# Editing a minibinder against a DUF5655 domain-containing protein

The target was a DUF5655 domain-containing protein from Betaproteobacteria.

Target sequence: MVFASDQNKSSEYQALLRCFVSYADKTEIIETIAHERGYEVKPTDIGGRFTFKAVMIGTSTKINHISLYAYFQATPKDLPIHEAIYRGPFAPSQIPVLITPYNHLYAGEVERELKYHCELSKVKK

Starting binder sequence: GEEQASNPKTEEEAFEMMFHMLLEEHGAEDPDDDYERIFSPEELEEIRQEARENFERLQALLAA

The two are predicted to dock like this:
Amino acid sequence: MVFASDQNKSSEYQALLRCFVSYADKTEIIETIAHERGYEVKPTDIGGRFTFKAVMIGTSTKINHISLYAYFQATPKDLPIHEAIYRGPFAPSQIPVLITPYNHLYAGEVERELKYHCELSKVKK
Amino acid sequence: GEEQASNPKTEEEAFEMMFHMLLEEHGAEDPDDDYERIFSPEELEEIRQEARENFERLQALLAA
């Protein structure tokens, strides 16, 4: 309800980024809140083939930018295949809103497909 | 906000994405950072060489 979202106090609510990341017909949900520095966020293993990292930079009430990273797993260091950056301002609401397209990413062959999309919302702390 | 996404279609685009992500890892975490104010020319060249090495590793893996 739009009226309810307009009454939220900043001290009680925070932005939540929720990413749905799929590989080999399995979907992982990766959630993040705002961080001051991006290196506080650790990448998530996706099916032993990719990693995914979602970074939201700002405070609980003011988001500067969102950065999304996908990597192909490799030694000694995973190798990037995708970066997406979304700059503020943002107006999160209690109803989640899609902020990315439905992405299809490939590491060479079509069988190595990573799919993802992300939603932004405002949730109670 | 404004979207900036890189799904590189060419070798140049892939290299530029890798270089940009390395700059972030080395401390240019704000998308509006001025790299020439943050890094010396020597540091930029070192990061560029690392990006080239990573690009070559990825190409070799994808070809296998």

Every structure and binding effect described here was predicted by computation, not measured.

## Glutamine in place of Glu29

The binder's Glu29, in a loop, only grazed the target's Arg37, Gly38, Tyr39 and His65. With glutamine there, the target was predicted to be engaged less well than by the starting design. Gln29 packed against Gly38 and Tyr39 and hydrogen-bonded to the Gly38 backbone, but the binder's Pro31 lost its backbone hydrogen bond to target Arg87, which may have outweighed the gain.

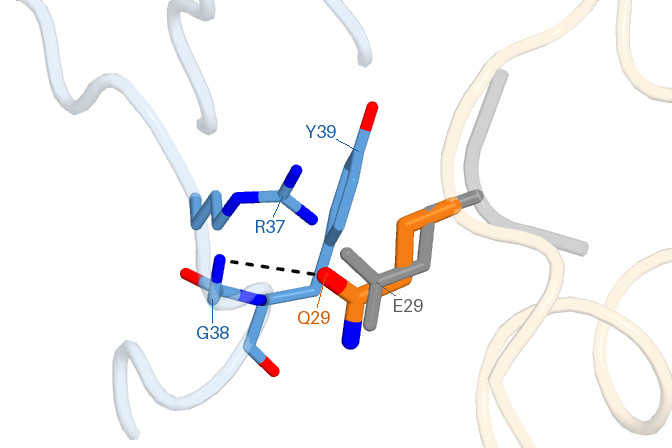
Glutamine in place of Glu29 near Arg37, Gly38 and Tyr39, with the old side chain gray, the new one orange and target residues blue. Only one of the repeated predictions is pictured each time, with dashes for its possible hydrogen bonds; a bond that most other predictions lack is treated as absent in the text.

## Isoleucine in place of Met21

Met21, on the binder's first helix, lay against the target's Tyr69, Tyr71, Pro80 and Glu83. The isoleucine variant was a keeper, with better predicted binding, and became the working design. Ile21 retained these contacts except for Tyr71. A stiffer, branched side chain may have filled this largely hydrophobic patch with less freedom to lose on binding.

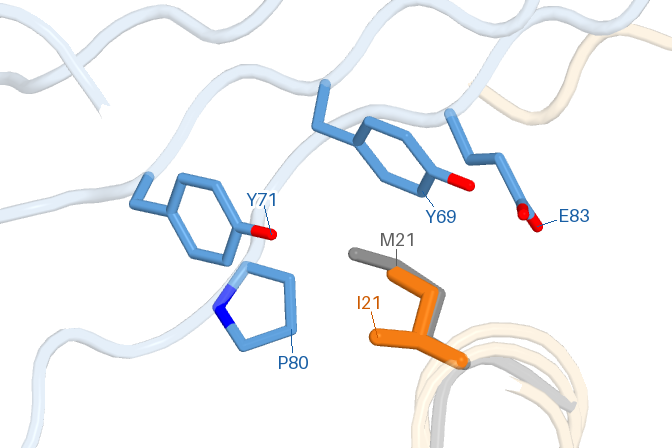
Isoleucine in place of Met21, with target Tyr69, Tyr71, Pro80 and Glu83.

## Tryptophan in place of Ile21, arginine in place of Leu58

Ile21 rested on the target's Tyr69, Pro80 and Glu83, and Leu58, on the binder's second helix, on target Phe72, Leu79 and Ile81. Predicted binding deteriorated sharply, and the complex could not be modelled reliably. Either a bulky ring at 21 or a charge among the nonpolar groups around 58 could have been responsible.

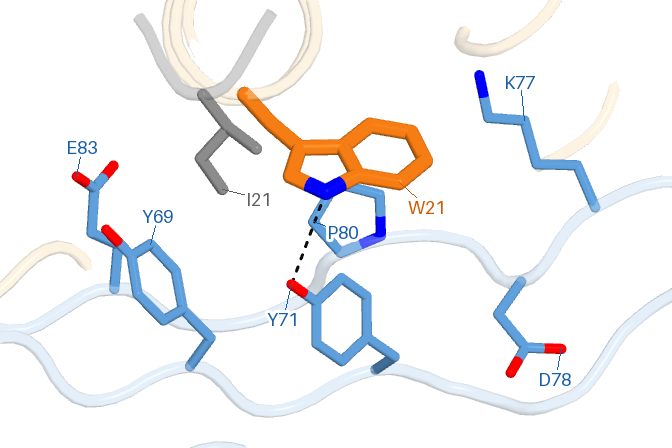
Tryptophan in place of Ile21, with target Tyr69, Tyr71, Pro80 and Glu83.

## Glycine in place of Gln4, phenylalanine in place of Glu25

Gln4, in the binder's strand, paired backbone to backbone with target Ile85, while Glu25, on the first helix, formed a salt bridge with target Lys77. These edits were likely to be very detrimental to binding. Neither new residue held a stable contact, and the binder's Leu58 left target Ile81. Flexible glycine probably weakened the strand, and phenylalanine could not replace a charge pair, but their effects were not separated.

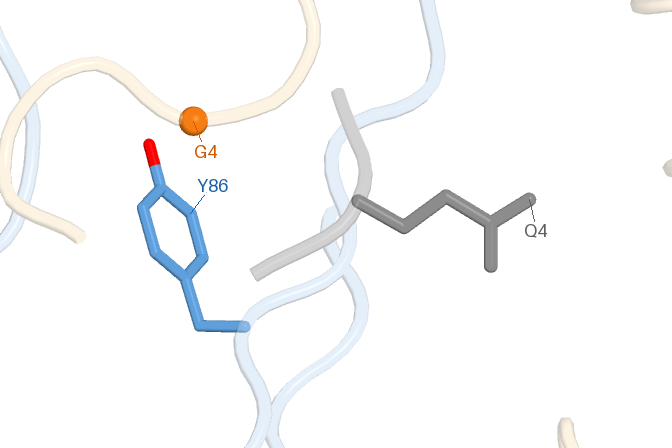
Glycine in place of Gln4 near target Tyr86, with the old binder laid onto the new pose.

## Serine in place of Glu24

Glu24, on the binder's first helix, packed against and hydrogen-bonded to target Tyr69, though it sat near the like charge of target Glu83. The serine variant was expected to bind more weakly than the working design. Ser24 hardly reached Tyr69, suggesting that glutamate's reach and hydrogen bond were worth more than relief from the repulsion.

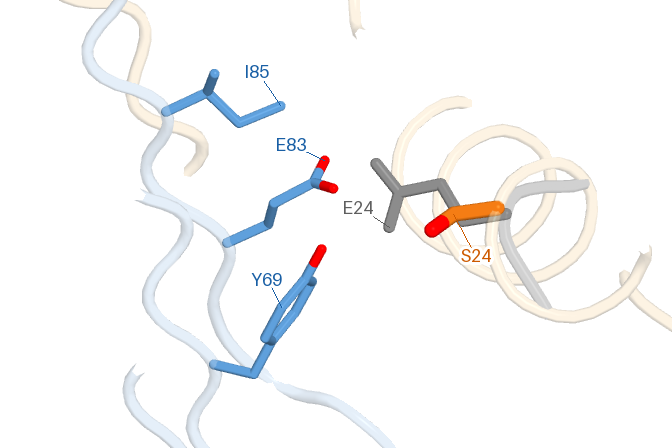
Serine in place of Glu24, with target Tyr69, Glu83 and Ile85.

## Tyrosine in place of Glu3, methionine in place of Ile21

The binder's Glu3 leaned on target Tyr86, and Ile21 on target Tyr69, Pro80 and Glu83. With both edits in place, modelled engagement of the target was poorer. Tyr3 still packed against Tyr86, and Met21 regained Tyr71. Methionine had already fared worse than isoleucine here, so the reversion might explain the loss without any harm from tyrosine.

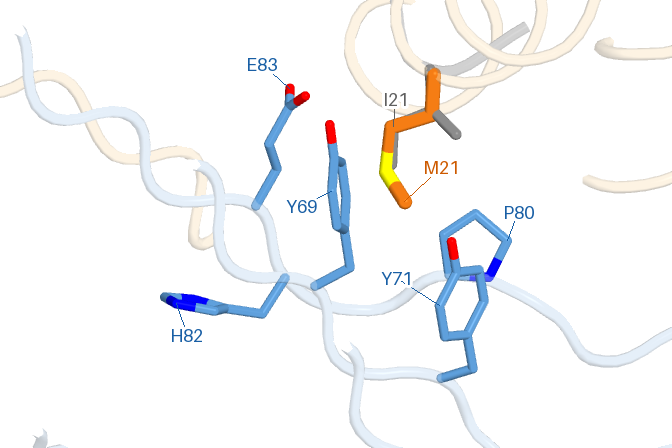
Methionine in place of Ile21, with target Tyr69, Tyr71, Pro80 and Glu83.

## Leucine in place of Glu29, lysine in place of Leu61

In the working design, Glu29 formed a salt bridge with target Arg37 and met target Tyr39 through packing and a backbone hydrogen bond. Leu61, on the second helix, covered target Phe72. This variant was dropped, its predicted binding far worse. Leu29 merely brushed the target's Arg37 and His65, while Lys61 lay against Phe72 and Ala74. The lost salt bridge and the new charge on a nonpolar surface were both plausible costs.

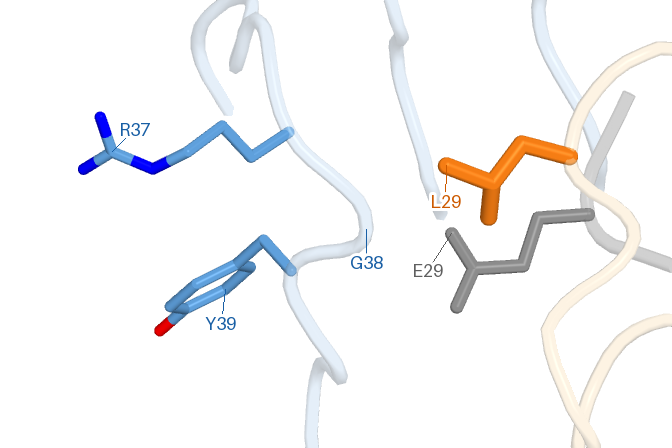
Leucine in place of Glu29, with target Arg37, Gly38 and Tyr39.

## Alanine in place of Glu24, asparagine in place of Glu29

The binder's Glu24 hydrogen-bonded to target Tyr69, and Glu29 held target Arg37 and Tyr39. Computed binding declined relative to the working design. Ala24 made no lasting contact, and Asn29 kept Tyr39 but lost the salt bridge. Shortening residue 24 had been unfavorable by itself, so asparagine's share was unclear.

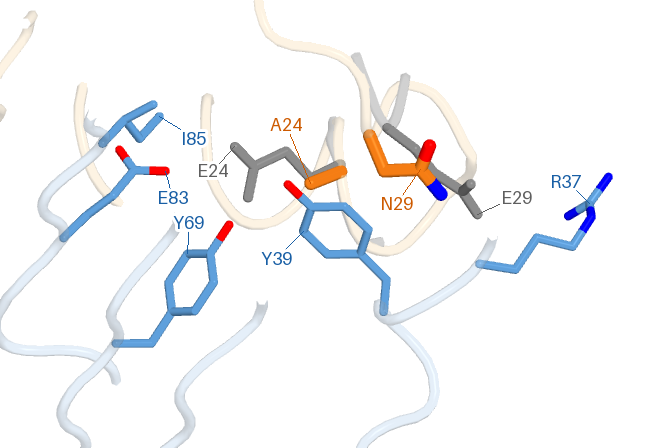
Alanine in place of Glu24 and asparagine in place of Glu29, with target Arg37, Tyr39, Tyr69 and Glu83.

## Lysine in place of Arg57, phenylalanine in place of Leu62

On the binder's second helix, Arg57 hydrogen-bonded to the backbone of target Thr75 and Lys77 and packed against Leu79. Leu62 touched the target's Phe72, Ala107 and Gly108. The pair was likely to harm binding substantially. Lys57 kept only the packing, while Phe62 had the same neighbors as leucine. Losing the hydrogen bonds of arginine's broad guanidinium group was a plausible cause, though crowding at 62 could not be excluded.

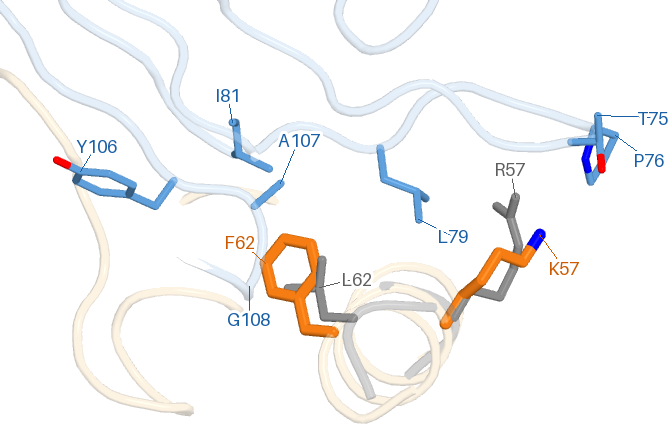
Lysine in place of Arg57 and phenylalanine in place of Leu62, with target Thr75, Leu79, Ala107 and Gly108.

## Valine in place of Asn7, aspartate in place of Glu29

Asn7, just past the binder's strand, skimmed the target's His82 and Leu105, while Glu29 engaged target Arg37 and Tyr39. Weaker binding was predicted for this variant. Val7 packed against Leu105, and Asp29 traded its partners for a backbone hydrogen bond to target His65. Aspartate kept the charge but was perhaps too short for Arg37; valine's own effect remained unknown.

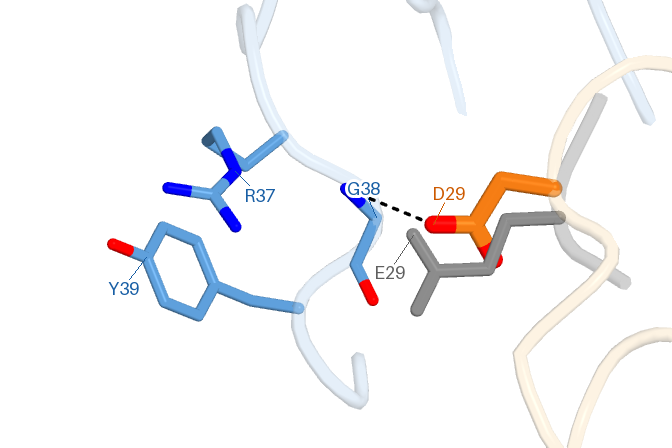
Aspartate in place of Glu29, with target Arg37, Gly38 and Tyr39.

## Glutamine in place of Glu25

The binder's Glu25 was paired with target Lys77. With glutamine in its place, the target was predicted to be held less well. Gln25 lost the salt bridge and made only glancing contact with target Tyr71. Since the side chains are nearly the same size, the negative charge was probably what mattered.

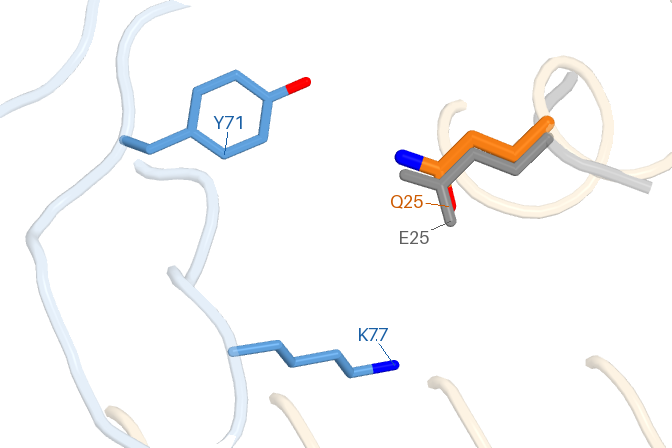
Glutamine in place of Glu25, with target Tyr71 and Lys77.

## Tryptophan in place of Glu24

The binder's Glu24 both packed against and hydrogen-bonded to target Tyr69. The tryptophan variant was set aside, with far worse predicted binding. Trp24 lay against the target's Gly38 and Val55 and gave up Tyr69. Together with serine, this suggested that the site needed a long polar group, for which bulk was no substitute.

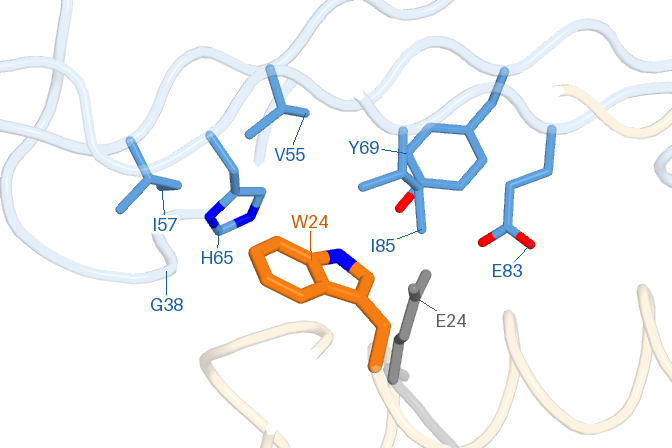
Tryptophan in place of Glu24, with target Gly38, Val55 and Tyr69.

## Alanine in place of Leu23, aspartate in place of Asn54

Leu23, on the binder's first helix, had no persistent target contact, and Asn54, on the second, packed against target Leu79. Predicted binding improved greatly, and this variant became the working design.

Asp54 kept Leu79 and added a salt bridge with target Lys77, while Ala23 stayed off the interface. The binder's strand also changed register, with Gly1 now pairing with target Arg87, and Glu24 was no longer close to target Glu83. The salt bridge was an appealing explanation, but alanine might have helped the binder settle differently, and neither edit was tried alone.

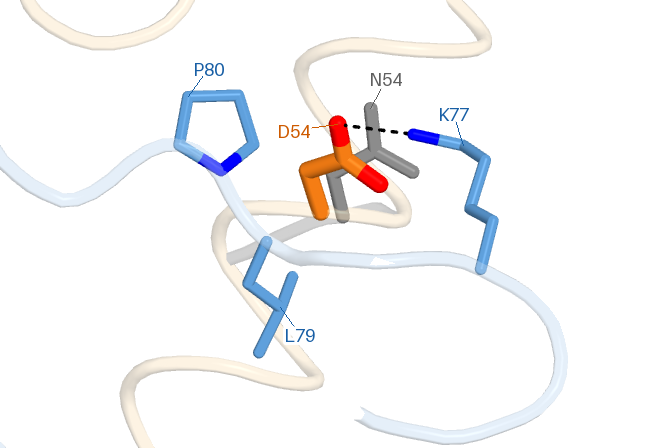
Aspartate in place of Asn54, with target Lys77, Leu79 and Pro80.

## Histidine in place of Glu24

The binder's Glu24 now hydrogen-bonded to the target's His65, Ser67 and Tyr69, packed against Val55 and Tyr69, and paired backbone to backbone with Tyr39. Histidine was likely to be strongly detrimental to binding. His24 only packed against Tyr39, and the binder's strand slipped back to its earlier register. The ring apparently could not reproduce the carboxylate's hydrogen-bond network.

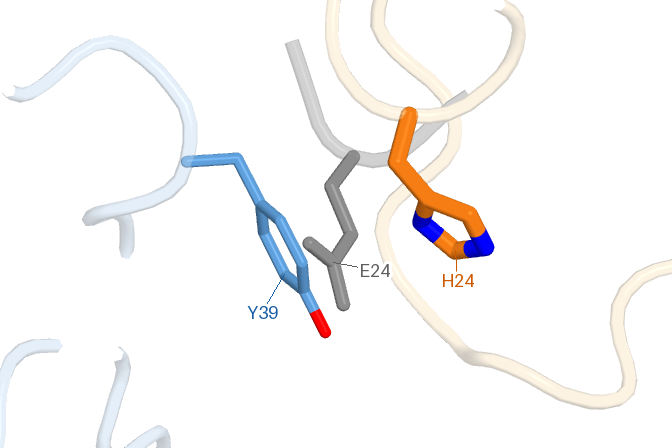
Histidine in place of Glu24 near target Tyr39, with the old binder laid onto the new pose.

## Tryptophan in place of Gly1, lysine in place of Glu25

The binder's Gly1 paired with the backbone of target Arg87. Glu25 now formed a salt bridge with target Lys53, beside the like-charged Glu40. This variant was expected to bind much more weakly. Trp1 packed against the target's Tyr86, Phe90 and Ile99 and paired with the Pro89 backbone, but the pose shifted, the strand reverted in register, and Lys25 found no stable partner. Charge reversal near Lys53 probably hurt, although tryptophan may also have displaced the strand.

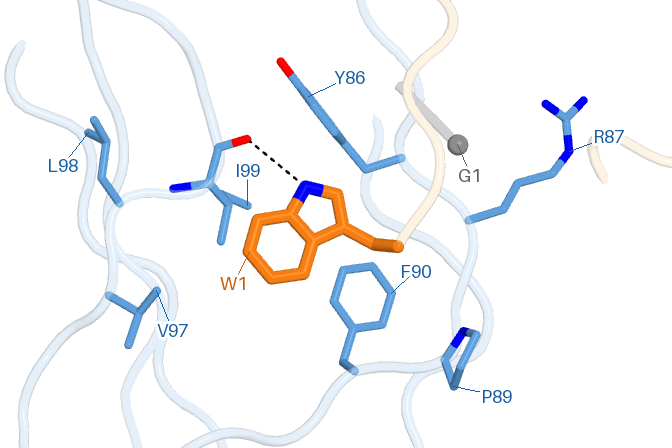
Tryptophan in place of Gly1 near target Tyr86, Pro89, Phe90 and Ile99, with the old binder laid onto the new pose.

## Phenylalanine in place of both Asp30 and Leu61

Asp30, in the binder's loop, scarcely met the target's Asn64 and His65, while Leu61 sat on target Phe72. With both rings in place, modelled engagement was worse. Phe30 packed against target His65 and Ile85 and made a backbone hydrogen bond to His65, and Phe61 added target Ala107 and Arg112. However, the binder's Gly27 and Ala28 lost their backbone hydrogen bonds to target Gly38, a loss the extra packing apparently did not repay.

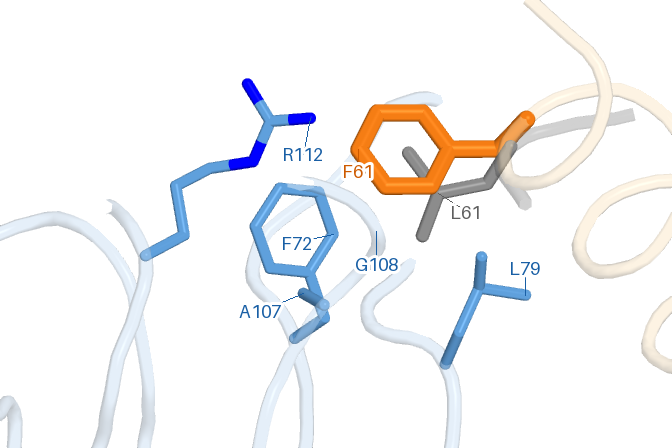
Phenylalanine in place of Leu61, with target Phe72, Ala107 and Arg112.

## Asparagine in place of Gly27

Gly27, in the binder's loop, made a backbone hydrogen bond with target Gly38. The asparagine variant was dropped, with much poorer predicted binding. Asn27 packed against target Arg37 and Tyr39 instead, and the binder's Glu24 lost its hydrogen bond to target Tyr69. A side chain here probably prevented the close backbone approach that glycine allowed.

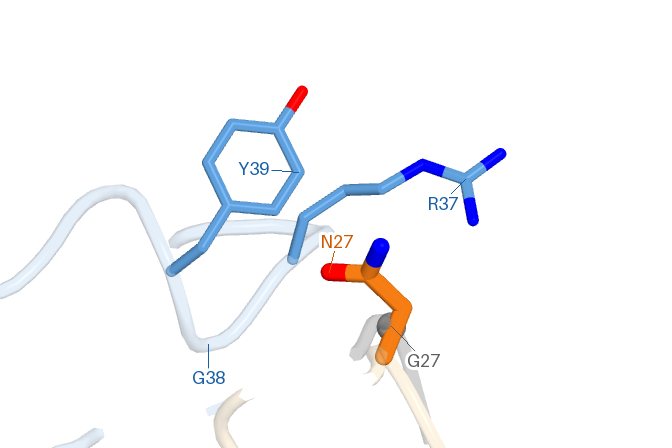
Asparagine in place of Gly27, with target Arg37, Gly38 and Tyr39.

## The final design

The best design carried isoleucine in place of Met21, alanine in place of Leu23 and aspartate in place of Asn54. It was predicted to bind far better than the starting design, with a confidently modelled interface.

Final binder sequence: GEEQASNPKTEEEAFEMMFHILAEEHGAEDPDDDYERIFSPEELEEIRQEAREDFERLQALLAA

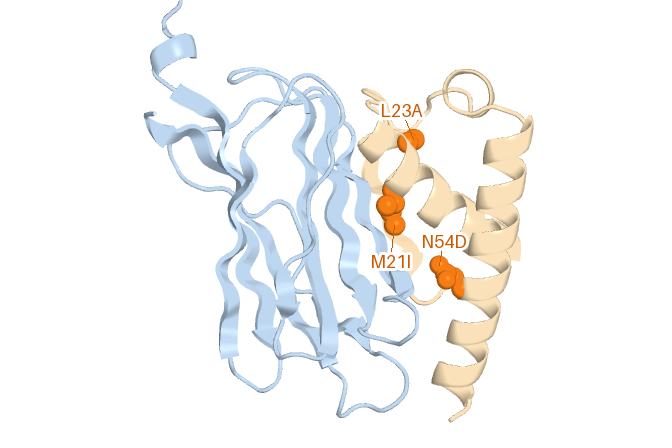
The final complex, with the target pale blue, the binder pale orange and the side chains that differ from the start as orange spheres.

## What the target wants from a binder

The predictions favored an N-terminal strand paired with the target's Glu83, Ile85 and Arg87, followed by a helix that set Met17 and a compact, branched Ile21 around target Pro80. Binder position 24 wanted glutamate, reaching the target's His65, Ser67 and Tyr69; every replacement tried fared worse. Position 25 wanted a negative charge facing a target lysine. In the loop, the models preferred glycine at 27 against target Gly38 and glutamate at 29 near target Arg37, with Pro31 and Asp32 meeting target Arg87.

On the second helix, the favored arrangement placed Glu50 and Asp54 by target Lys77, Arg57 on the neighboring target backbone, and leucines at 58, 61 and 62, with Leu61 on target Phe72. Support for these residues came from contacts or paired edits, and Asp54 was favored only together with Ala23.

The predictions argued against removing the well-placed acids and against crowding the loop. More tentatively, they disfavored glycine at 4 and positive charges on the nonpolar patch around target Phe72. Added aromatic bulk never improved a variant, even where it made new contacts.